# Editing a nanobody against ribosomal protein bL17

The nanobody covers a mostly helical patch of bacterial large ribosomal subunit protein bL17. The patch includes a short loop and mixes charged, polar and hydrophobic side chains. Every structure here is modeled rather than measured, so read each effect on binding as a prediction.

Target sequence: MRHKNGYRKLGRTSSHRAALLKNLTIAIVKNGKIETTLEKAKELRSYVEKLITRARKGDFNAHKFVFAALQDKEATNMLVNEVAPKFATKNGGYTRIIKTRTRRGDAAEMAYIELINE

Starting nanobody: QLQLVETGGGLVKPGGSLRLSCVVSGFSVSKYVMAWVRQAPGKELEWVSSIAVFNGSTRYEDSVKGRFTISTDNAKNTLYLQMSSLKPEDTAVYYCARGAGYYGDRENGHWGQGTQVTVSS

In silico complex, binder last:
């Protein structure tokens, strides 16, 4: 059944997935990059770039939106006051995914996802 | 009508200091992230520093930390960049900008026309 894997992903609780995305996003904001599965990196890219795009407005409502998502004062301040302003000088994407390895055991494709510093 | 006007640039010797000013009208500097960005000859725009008065945060690009200080005077609706220990690589046109809006968000009046800083012997 070609659709079983998609259905099983849809069966996960949304609260666990939201907490995972939040924590991984906080890690990217604080450290600049993380390693995770390629599948999670692709999902995380969409999530992170949405937050950065909203933060580029630079008003208090953008700050509240980011804080509601991350629930972390330091990460919110870094994203709004440093990460987003850095991307104000750039045209295009904010993140890059670099495939790294295939994890032994479950054969998961691994990748870095990182903020573009260039 | 939004307007940001930078002043305070000039020619200075290495090790010198300058204070840039950005007088803002049409919005309150205390309600937005305010930034300094710069562009050296033939280079792309580079973020320098940001301040968010509403959350008490200041941030600096690594190469300017400890040498530059961003601040505001909310009563005068003015943004400042105090630059010290200036180096030739700090030579650039410096722009004052509101928020992180930029190429895709380039709105009329969201950043100024710039002020030239030249650091040379």
């Amino acid at each position: 059944m070609r659709h079983k894997n998609g259905y099983r992903k849809l069966g996960r609780t949304s609260s666990h997935r939201a907490a995972l995305l939040k924590n991984l996003t906080i890690a990217i904001v604080k450290n600049g990059k993380i390693e995770t599965t390629l599948e999670k990196a692709k999902e995380l890219r969409s999530y992170v770039e949405k937050l950065i795009t909203r933060a580029r407005k630079g008003d208090f409502n953008a700050h509240k939106f980011v804080f509601a998502a991350l629930q972390d004062k330091e990460a919110t301040n870094m994203l709004v006051n440093e990460v987003a302003p850095k991307f104000a000088t750039k045209n295009g994407g904010y993140t890059r995914i670099i495939k790294t390895r295939t994890r032994r055991g479950d054969a998961a494709e691994m990748a870095y996802i990182e903020l573009i510093n260039e | 009508q939004l307007q940001l006007v930078e002043t305070g640039g000039g020619l200075v010797k290495p090790g010198g200091s300058l204070r840039l000013s950005c007088v803002v009208s049409g919005f309150s500097v205390s309600k937005y992230v305010m930034a300094w960005v710069r562009q050296a000859p033939g280079k792309e725009l580079e973020w320098v520093s940001s301040i968010a008065v509403f959350n008490g945060s200041t941030r600096y690009e690594d190469s300017v930390k400890g040498r530059f200080t961003i601040s505001t005077d909310n009563a005068k609706n003015t943004l400042y960049l105090q630059m010290s220990s200036l180096k030739p690589e700090d030579t650039a046109v410096y722009y004052c900008a509101r928020g992180a809006g930029y190429y895709g968000d380039r709105e009329n009046g969201h950043w100024g026309q710039g002020t030239q800083v030249t650091v040379s012997s």

Numbering is sequential along each chain, not by an antibody scheme. Target residues are labelled as such, and all others belong to the binder, whose binding loops are CDR1, CDR2 and CDR3. Each round edits the reference, the best design so far, and is compared with it.

## Round 1: V33S/S50F

Is V33S/S50F an improvement over the starting reference?

Prediction: No, it is a large step backward. V33 in CDR1 lies against target G58, their backbones hydrogen-bonded, while S50 in CDR2 bonds to the backbone of target N81. The variant has no reliable placement. Phenylalanine lacks serine's hydroxyl and may crowd the helix, though either edit could be responsible.

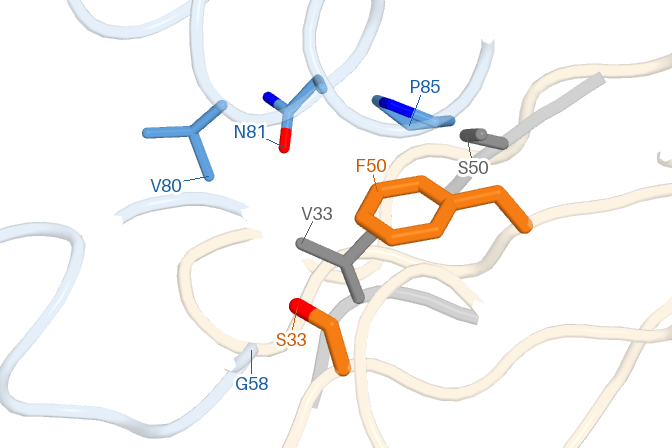
V33S/S50F, with old side chains in gray, new ones in orange, and target G58, V80, N81 and P85 in blue. These views use one predicted model apiece and draw its polar contacts as dashes; the description keeps to bonds found in a majority of the models.

## Round 2: R59Y/A100G

If we introduce R59Y/A100G, should we expect the binder to improve?

Prediction: No, expect a steep decline. R59 in CDR2 forms a salt bridge with target E82 and rests on target M78 and N81. A100 in CDR3 touches target R56 and A84. The new contacts are uncertain, but neutral tyrosine cannot keep the salt bridge.

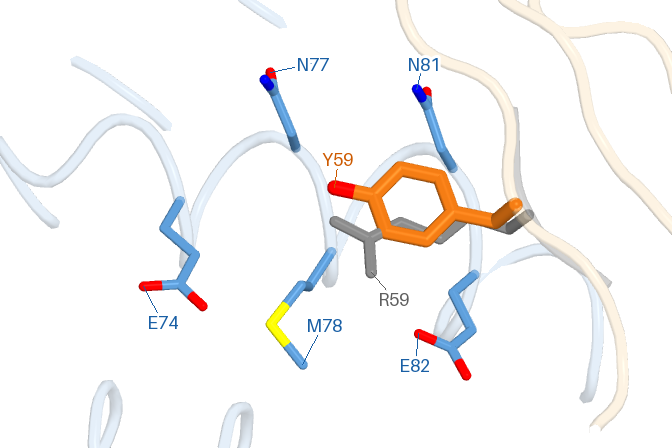
R59Y with target E74, M78, N81 and E82.

## Round 3: R59L/Y103F

Does R59L/Y103F disrupt the binder's association with the target?

Prediction: Yes, modeled association is severely disrupted, leaving no trustworthy arrangement. Leucine offers a hydrocarbon surface but no charge for target E82. Y103, which lies against target K90 and N91, loses its hydroxyl. The two effects cannot be separated here.

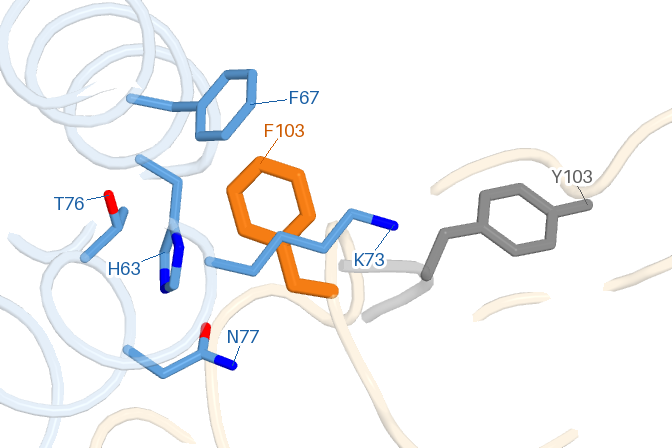
Y103F with target H63, F67 and K73, the old binder laid onto the new pose.

## Round 4: R59S

Does R59S retain, exceed or fall short of the reference's binding?

Prediction: It is expected to fall far short. This edit alone unsettles the modeled complex. Serine has neither the charge to pair with target E82 nor the length to cover target M78 and N81, so losing arginine may also be enough to explain rounds 2 and 3.

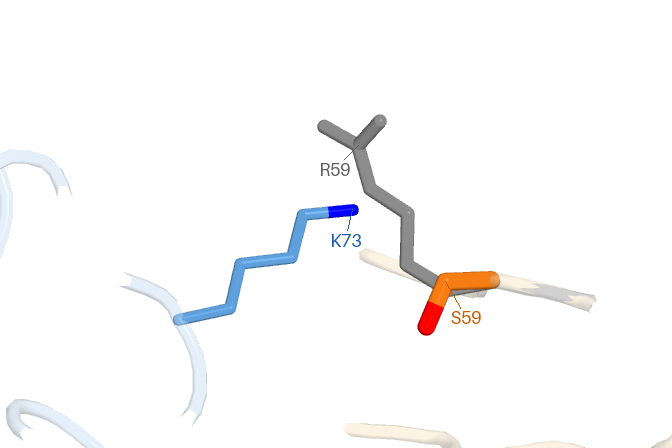
R59S with target K73, the old binder superimposed on the new pose.

## Round 5: I51N/S57L

Would I51N/S57L likely compromise the binder's hold?

Prediction: Yes, the predicted hold weakens. I51 only grazes target N81, whereas S57 hydrogen-bonds to it through both backbone and side chain. The variant's position is unresolved. Leucine cannot supply the side-chain bond, and asparagine at 51 might disturb the nanobody's own packing.

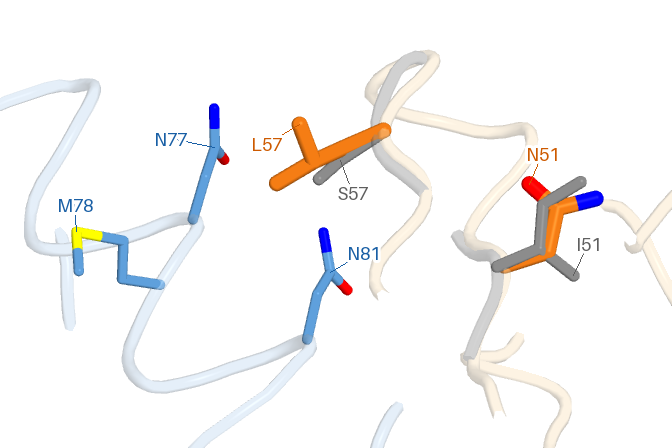
I51N/S57L with target N77, M78 and N81.

## Round 6: V33N/R59Y

Is V33N/R59Y an improvement over the reference?

Prediction: No, it is a major step backward, with no convincing fit. Asparagine puts a polar group where valine meets target G58. Losing the bridge from R59 to target E82 could suffice, so little can be concluded about position 33.

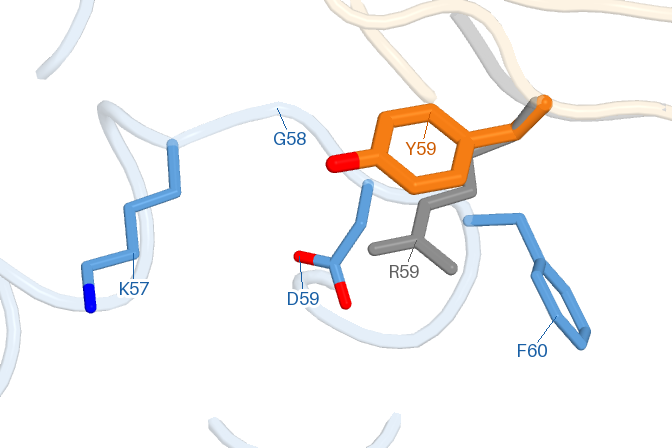
R59Y with target K57, G58, D59 and F60, the old binder laid onto the new pose.

## Round 7: S50A/T58Y

Should we expect S50A/T58Y to improve the binder?

Prediction: No, expect a sharp decline. Alanine removes the hydroxyl that bonds to the backbone of target N81, and tyrosine adds bulk where T58 hardly reaches that residue. Either could explain why no dependable complex emerges.

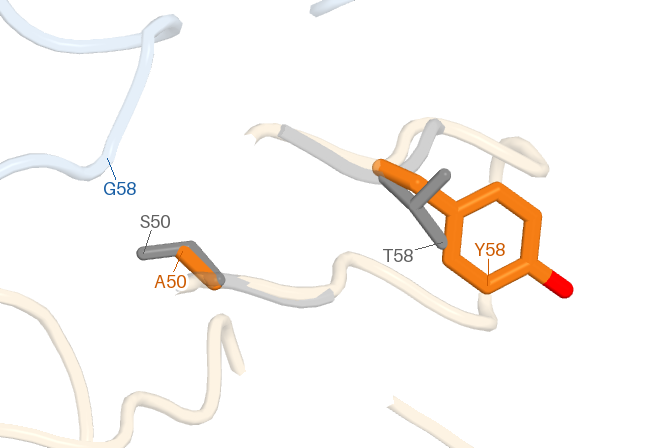
S50A/T58Y with target G58, the old binder overlaid on the new pose.

## Round 8: F54Y/R59Y

Does F54Y/R59Y disrupt association with the target?

Prediction: Yes, computed association suffers greatly. F54 in CDR2 nestles against target D59, F60 and H63. Tyrosine keeps that ring and adds a hydroxyl, but with R59 also gone and the binder's placement in doubt, its own effect is unknown.

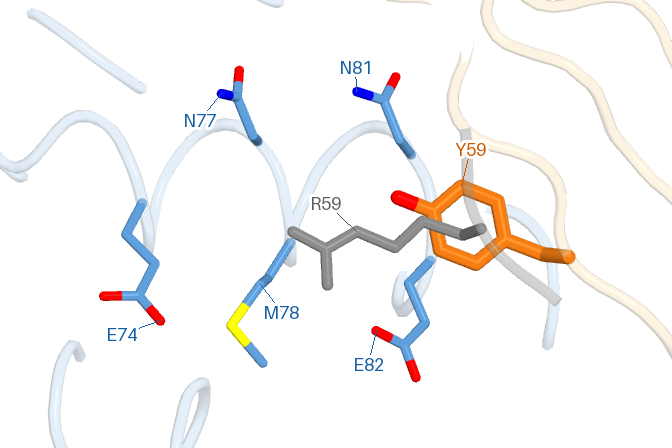
R59Y with target N77, M78, N81 and E82.

## Round 9: S50D/R59H

Does S50D/R59H retain, exceed or fall short of the reference's binding?

Prediction: Its modeled binding falls far short, without a clear docking position. Histidine is shorter than arginine and mostly neutral, probably a poor partner for target E82. Aspartate may add to the cost by placing negative charge against the backbone of target N81.

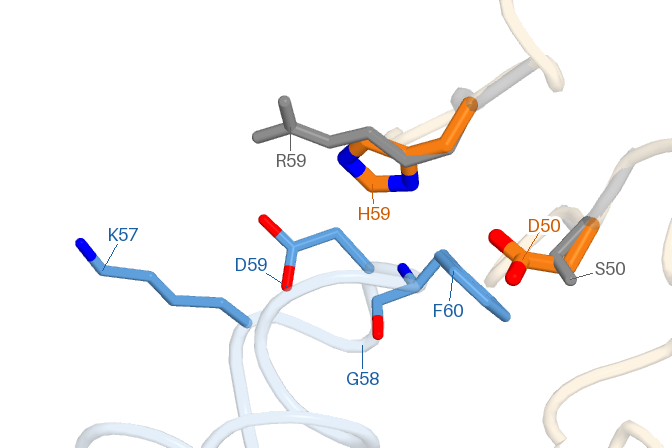
S50D/R59H with target K57, G58, D59 and F60, the old binder laid onto the new pose.

## Round 10: F54Y/S57M

Would F54Y/S57M likely compromise the binder's hold?

Prediction: Yes, the expected hold is much weaker. Even with R59 intact, the fit is unreliable. Methionine, like leucine earlier, removes the serine hydroxyl that bonds to target N81. That shared loss suggests a cause, though the added hydroxyl at 54, near target F60 and H63, may contribute.

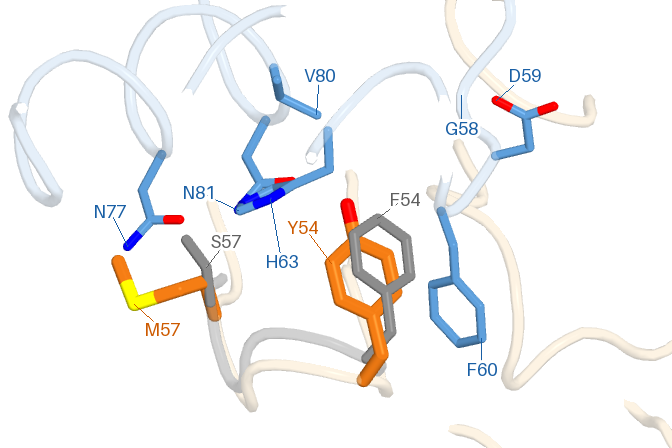
F54Y/S57M with target D59, F60, H63, N77 and N81.

## Round 11: Y103T

Is Y103T an improvement over the reference?

Prediction: Yes, an improvement. Tyrosine leans on target K90 and N91. Threonine instead sits against target A88 and T89, hydrogen-bonding to target R56 and the backbone of target A88. A100 also gains contact with target A88, while framework L45 loses target T89. The shorter side chain seems to put its hydroxyl within reach of useful partners. Y103T is carried forward in the new reference.

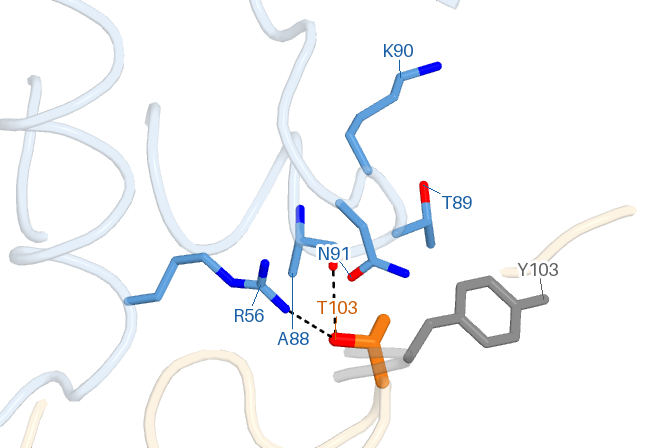
Y103T with target R56, A88, T89, K90 and N91.

## Round 12: F54S

If we introduce F54S, should we expect the binder to improve?

Prediction: No, expect a large decline. Serine cannot fill the space that the ring occupies against target D59, F60 and H63, and the binder no longer settles convincingly. As a lone edit, it points to the value of this packing.

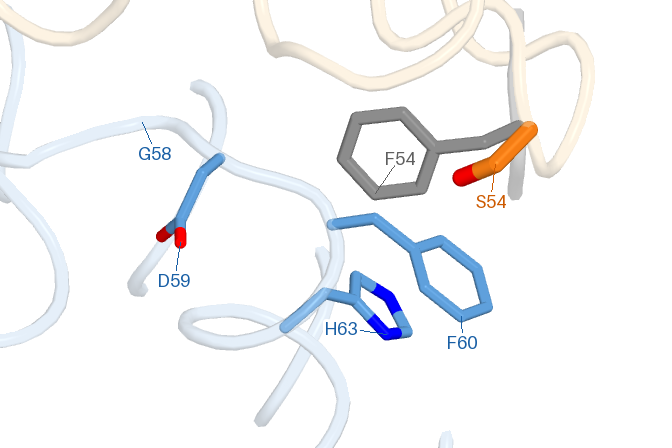
F54S with target G58, D59, F60 and H63.

## Round 13: A52N/R59Y

Does A52N/R59Y disrupt the binder's association?

Prediction: Yes, predicted association is badly disrupted. In the current reference, R59 bridges to target E74 as well as E82, while A52 just brushes target N81. The variant's contacts cannot be trusted, but losing arginine is again a plausible cause.

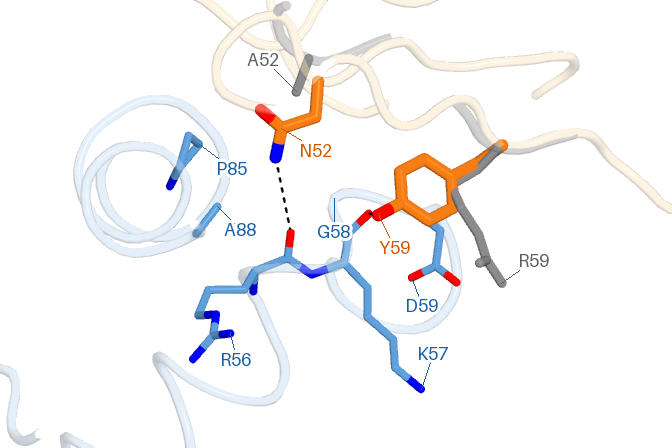
A52N/R59Y with target R56, G58, P85 and A88, the old binder overlaid on the new pose.

## Round 14: A52Y/S57F

Does A52Y/S57F retain, exceed or fall short of the reference's binding?

Prediction: It is expected to fall far short. S57 touches target N77 and hydrogen-bonds to target N81, with A52 close by. Aromatic rings at both positions may overcrowd this spot while sacrificing the serine's hydroxyl, though there is no credible structure to confirm it.

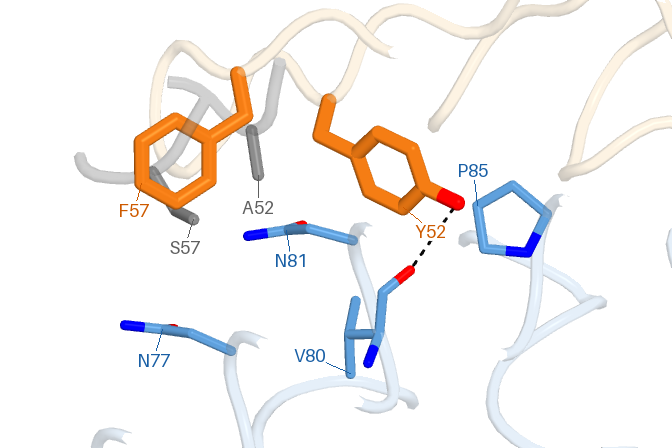
A52Y/S57F with target N77, V80, N81 and P85.

## Round 15: A100G/Y102R

Would A100G/Y102R likely compromise the binder's hold?

Prediction: Unlikely; the modeled hold tightens. Y102 touches target A88 and bonds to the backbone of target P85. R102 lies along target R56 and A88 and hydrogen-bonds to the backbone of target F87, K90 and G92. Arginine suits backbone carbonyls, which may outweigh the like charge of target R56 nearby.

G100 gives up alanine's packing but keeps its backbone pairing with target R56 and adds a further bond to that residue. L45 regains target T89, while T103 stops packing against target A88 and T89. Neither edit is isolated, and both join the reference.

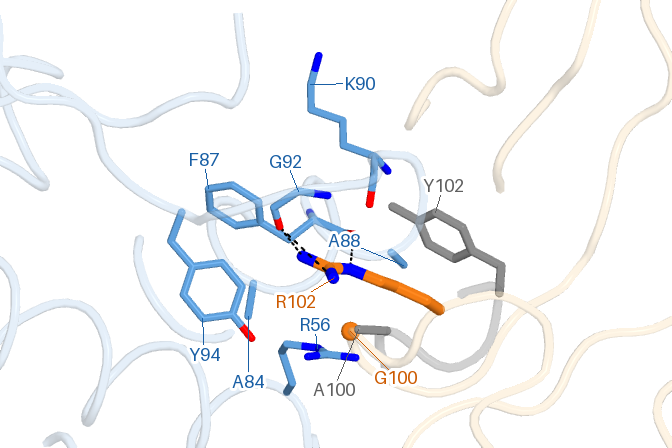
A100G/Y102R with target R56, F87, A88, K90 and G92, the old binder laid onto the new pose.

## Round 16: G99M/G101I

Is G99M/G101I an improvement over the reference?

Prediction: Yes, an improvement. Both glycines only skim the target. M99 now rests against target P85 and A88, whereas I101 makes no lasting contact. F54 gains target G58, but L45 loses target T89, N55 its bond to target N77, and G100 its extra bond to target R56. Methionine plausibly covers a nonpolar patch, and isoleucine may stiffen the loop. Their contributions cannot be separated, and both are carried forward.

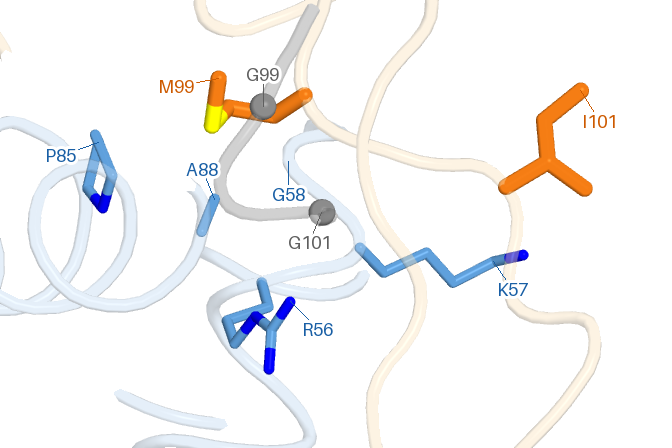
G99M/G101I with target R56, G58, P85 and A88.

## Round 17: A52Q

Should we expect A52Q to improve the binder?

Prediction: No, expect a decline. Where alanine scarcely meets target N81, glutamine presses against it and hydrogen-bonds to target H63 and N77. However, N55 loses its bond and packing with target H63 while gaining a bond to target N77, and F54 loses target G58. The new contacts apparently fail to repay those they displace.

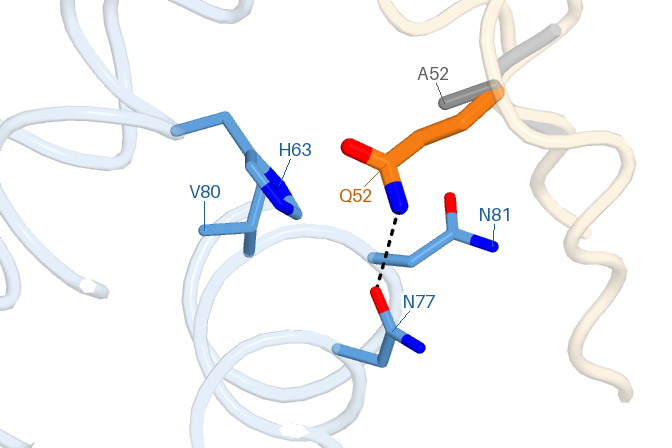
A52Q with target H63, N77, V80 and N81.

## Round 18: Y32T/R106H

Does Y32T/R106H disrupt association with the target?

Prediction: Yes, modeled association is heavily disrupted, and the binder's orientation becomes uncertain. Y32 in CDR1 leans on target D59, which threonine may be too short to reach. R106 has no persistent target contact, so the contacts cannot explain any part it plays.

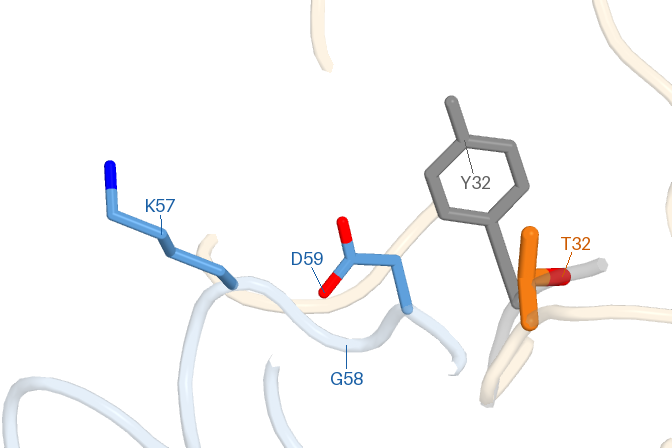
Y32T with target K57, G58 and D59.

## Round 19: S50K/N55D

Would S50K/N55D likely compromise the binder's hold?

Prediction: Yes, the predicted hold is far weaker, with no well-defined complex. Lysine is probably too long for serine's place against target N81. N55 hydrogen-bonds to target H63 and N81, and aspartate replaces its donor group with a negative charge. Either edit could be costly.

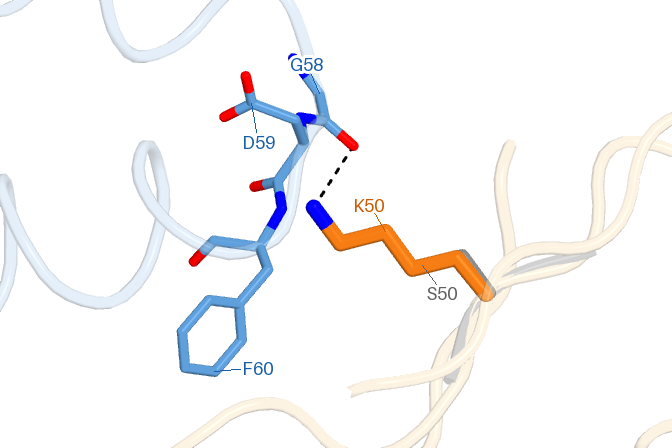
S50K with target G58, D59 and F60, the old binder superimposed on the new pose.

## The resulting design

The best design comes from round 16 and carries G99M/A100G/G101I/Y102R/Y103T, all in CDR3. It is predicted to bind far better than the start, with a confidently modeled interface.

Final sequence: QLQLVETGGGLVKPGGSLRLSCVVSGFSVSKYVMAWVRQAPGKELEWVSSIAVFNGSTRYEDSVKGRFTISTDNAKNTLYLQMSSLKPEDTAVYYCARMGIRTGDRENGHWGQGTQVTVSS

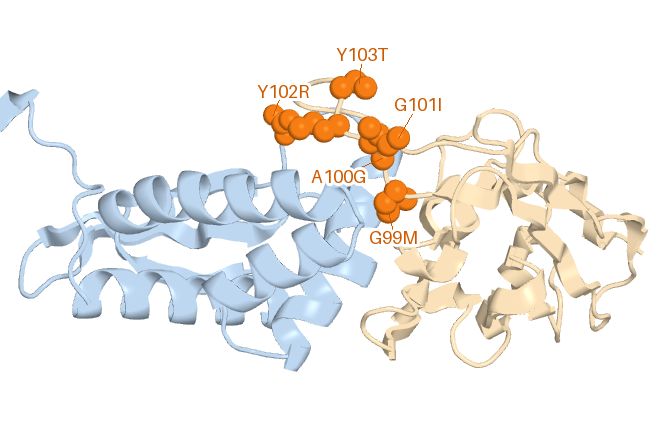
The whole final complex, with the target pale blue, the binder pale orange and side chains that differ from the start as orange spheres.

## What this target wants from a binder

The predictions favor keeping the CDR2 contacts. Single edits support a long, positive arginine at 59 facing target E82, and a phenylalanine ring at 54 against target D59, F60 and H63. Paired edits suggest, less firmly, small hydroxyl side chains at 50 and 57 beside target N81, and a neutral amide at 55 for target H63. The same caution applies to Y32 and V33 on the target's G58 and D59 loop. Framework V37 and W47 add packing but are untested.

In CDR3, the predictions favor a combination: hydrophobic M99 against target P85 and A88, the G100 backbone bonded to target R56, then I101, R102 and a short, polar T103. Only Y103T is shown to help alone. The bonds that R102 and T103 make when introduced are not among the final model's main contacts, so their lasting roles are less certain.

The predictions argue against replacing R59, shrinking F54 to serine, or adding bulk at 50, 52 and 57, where even new hydrogen bonds can come at a neighbor's expense.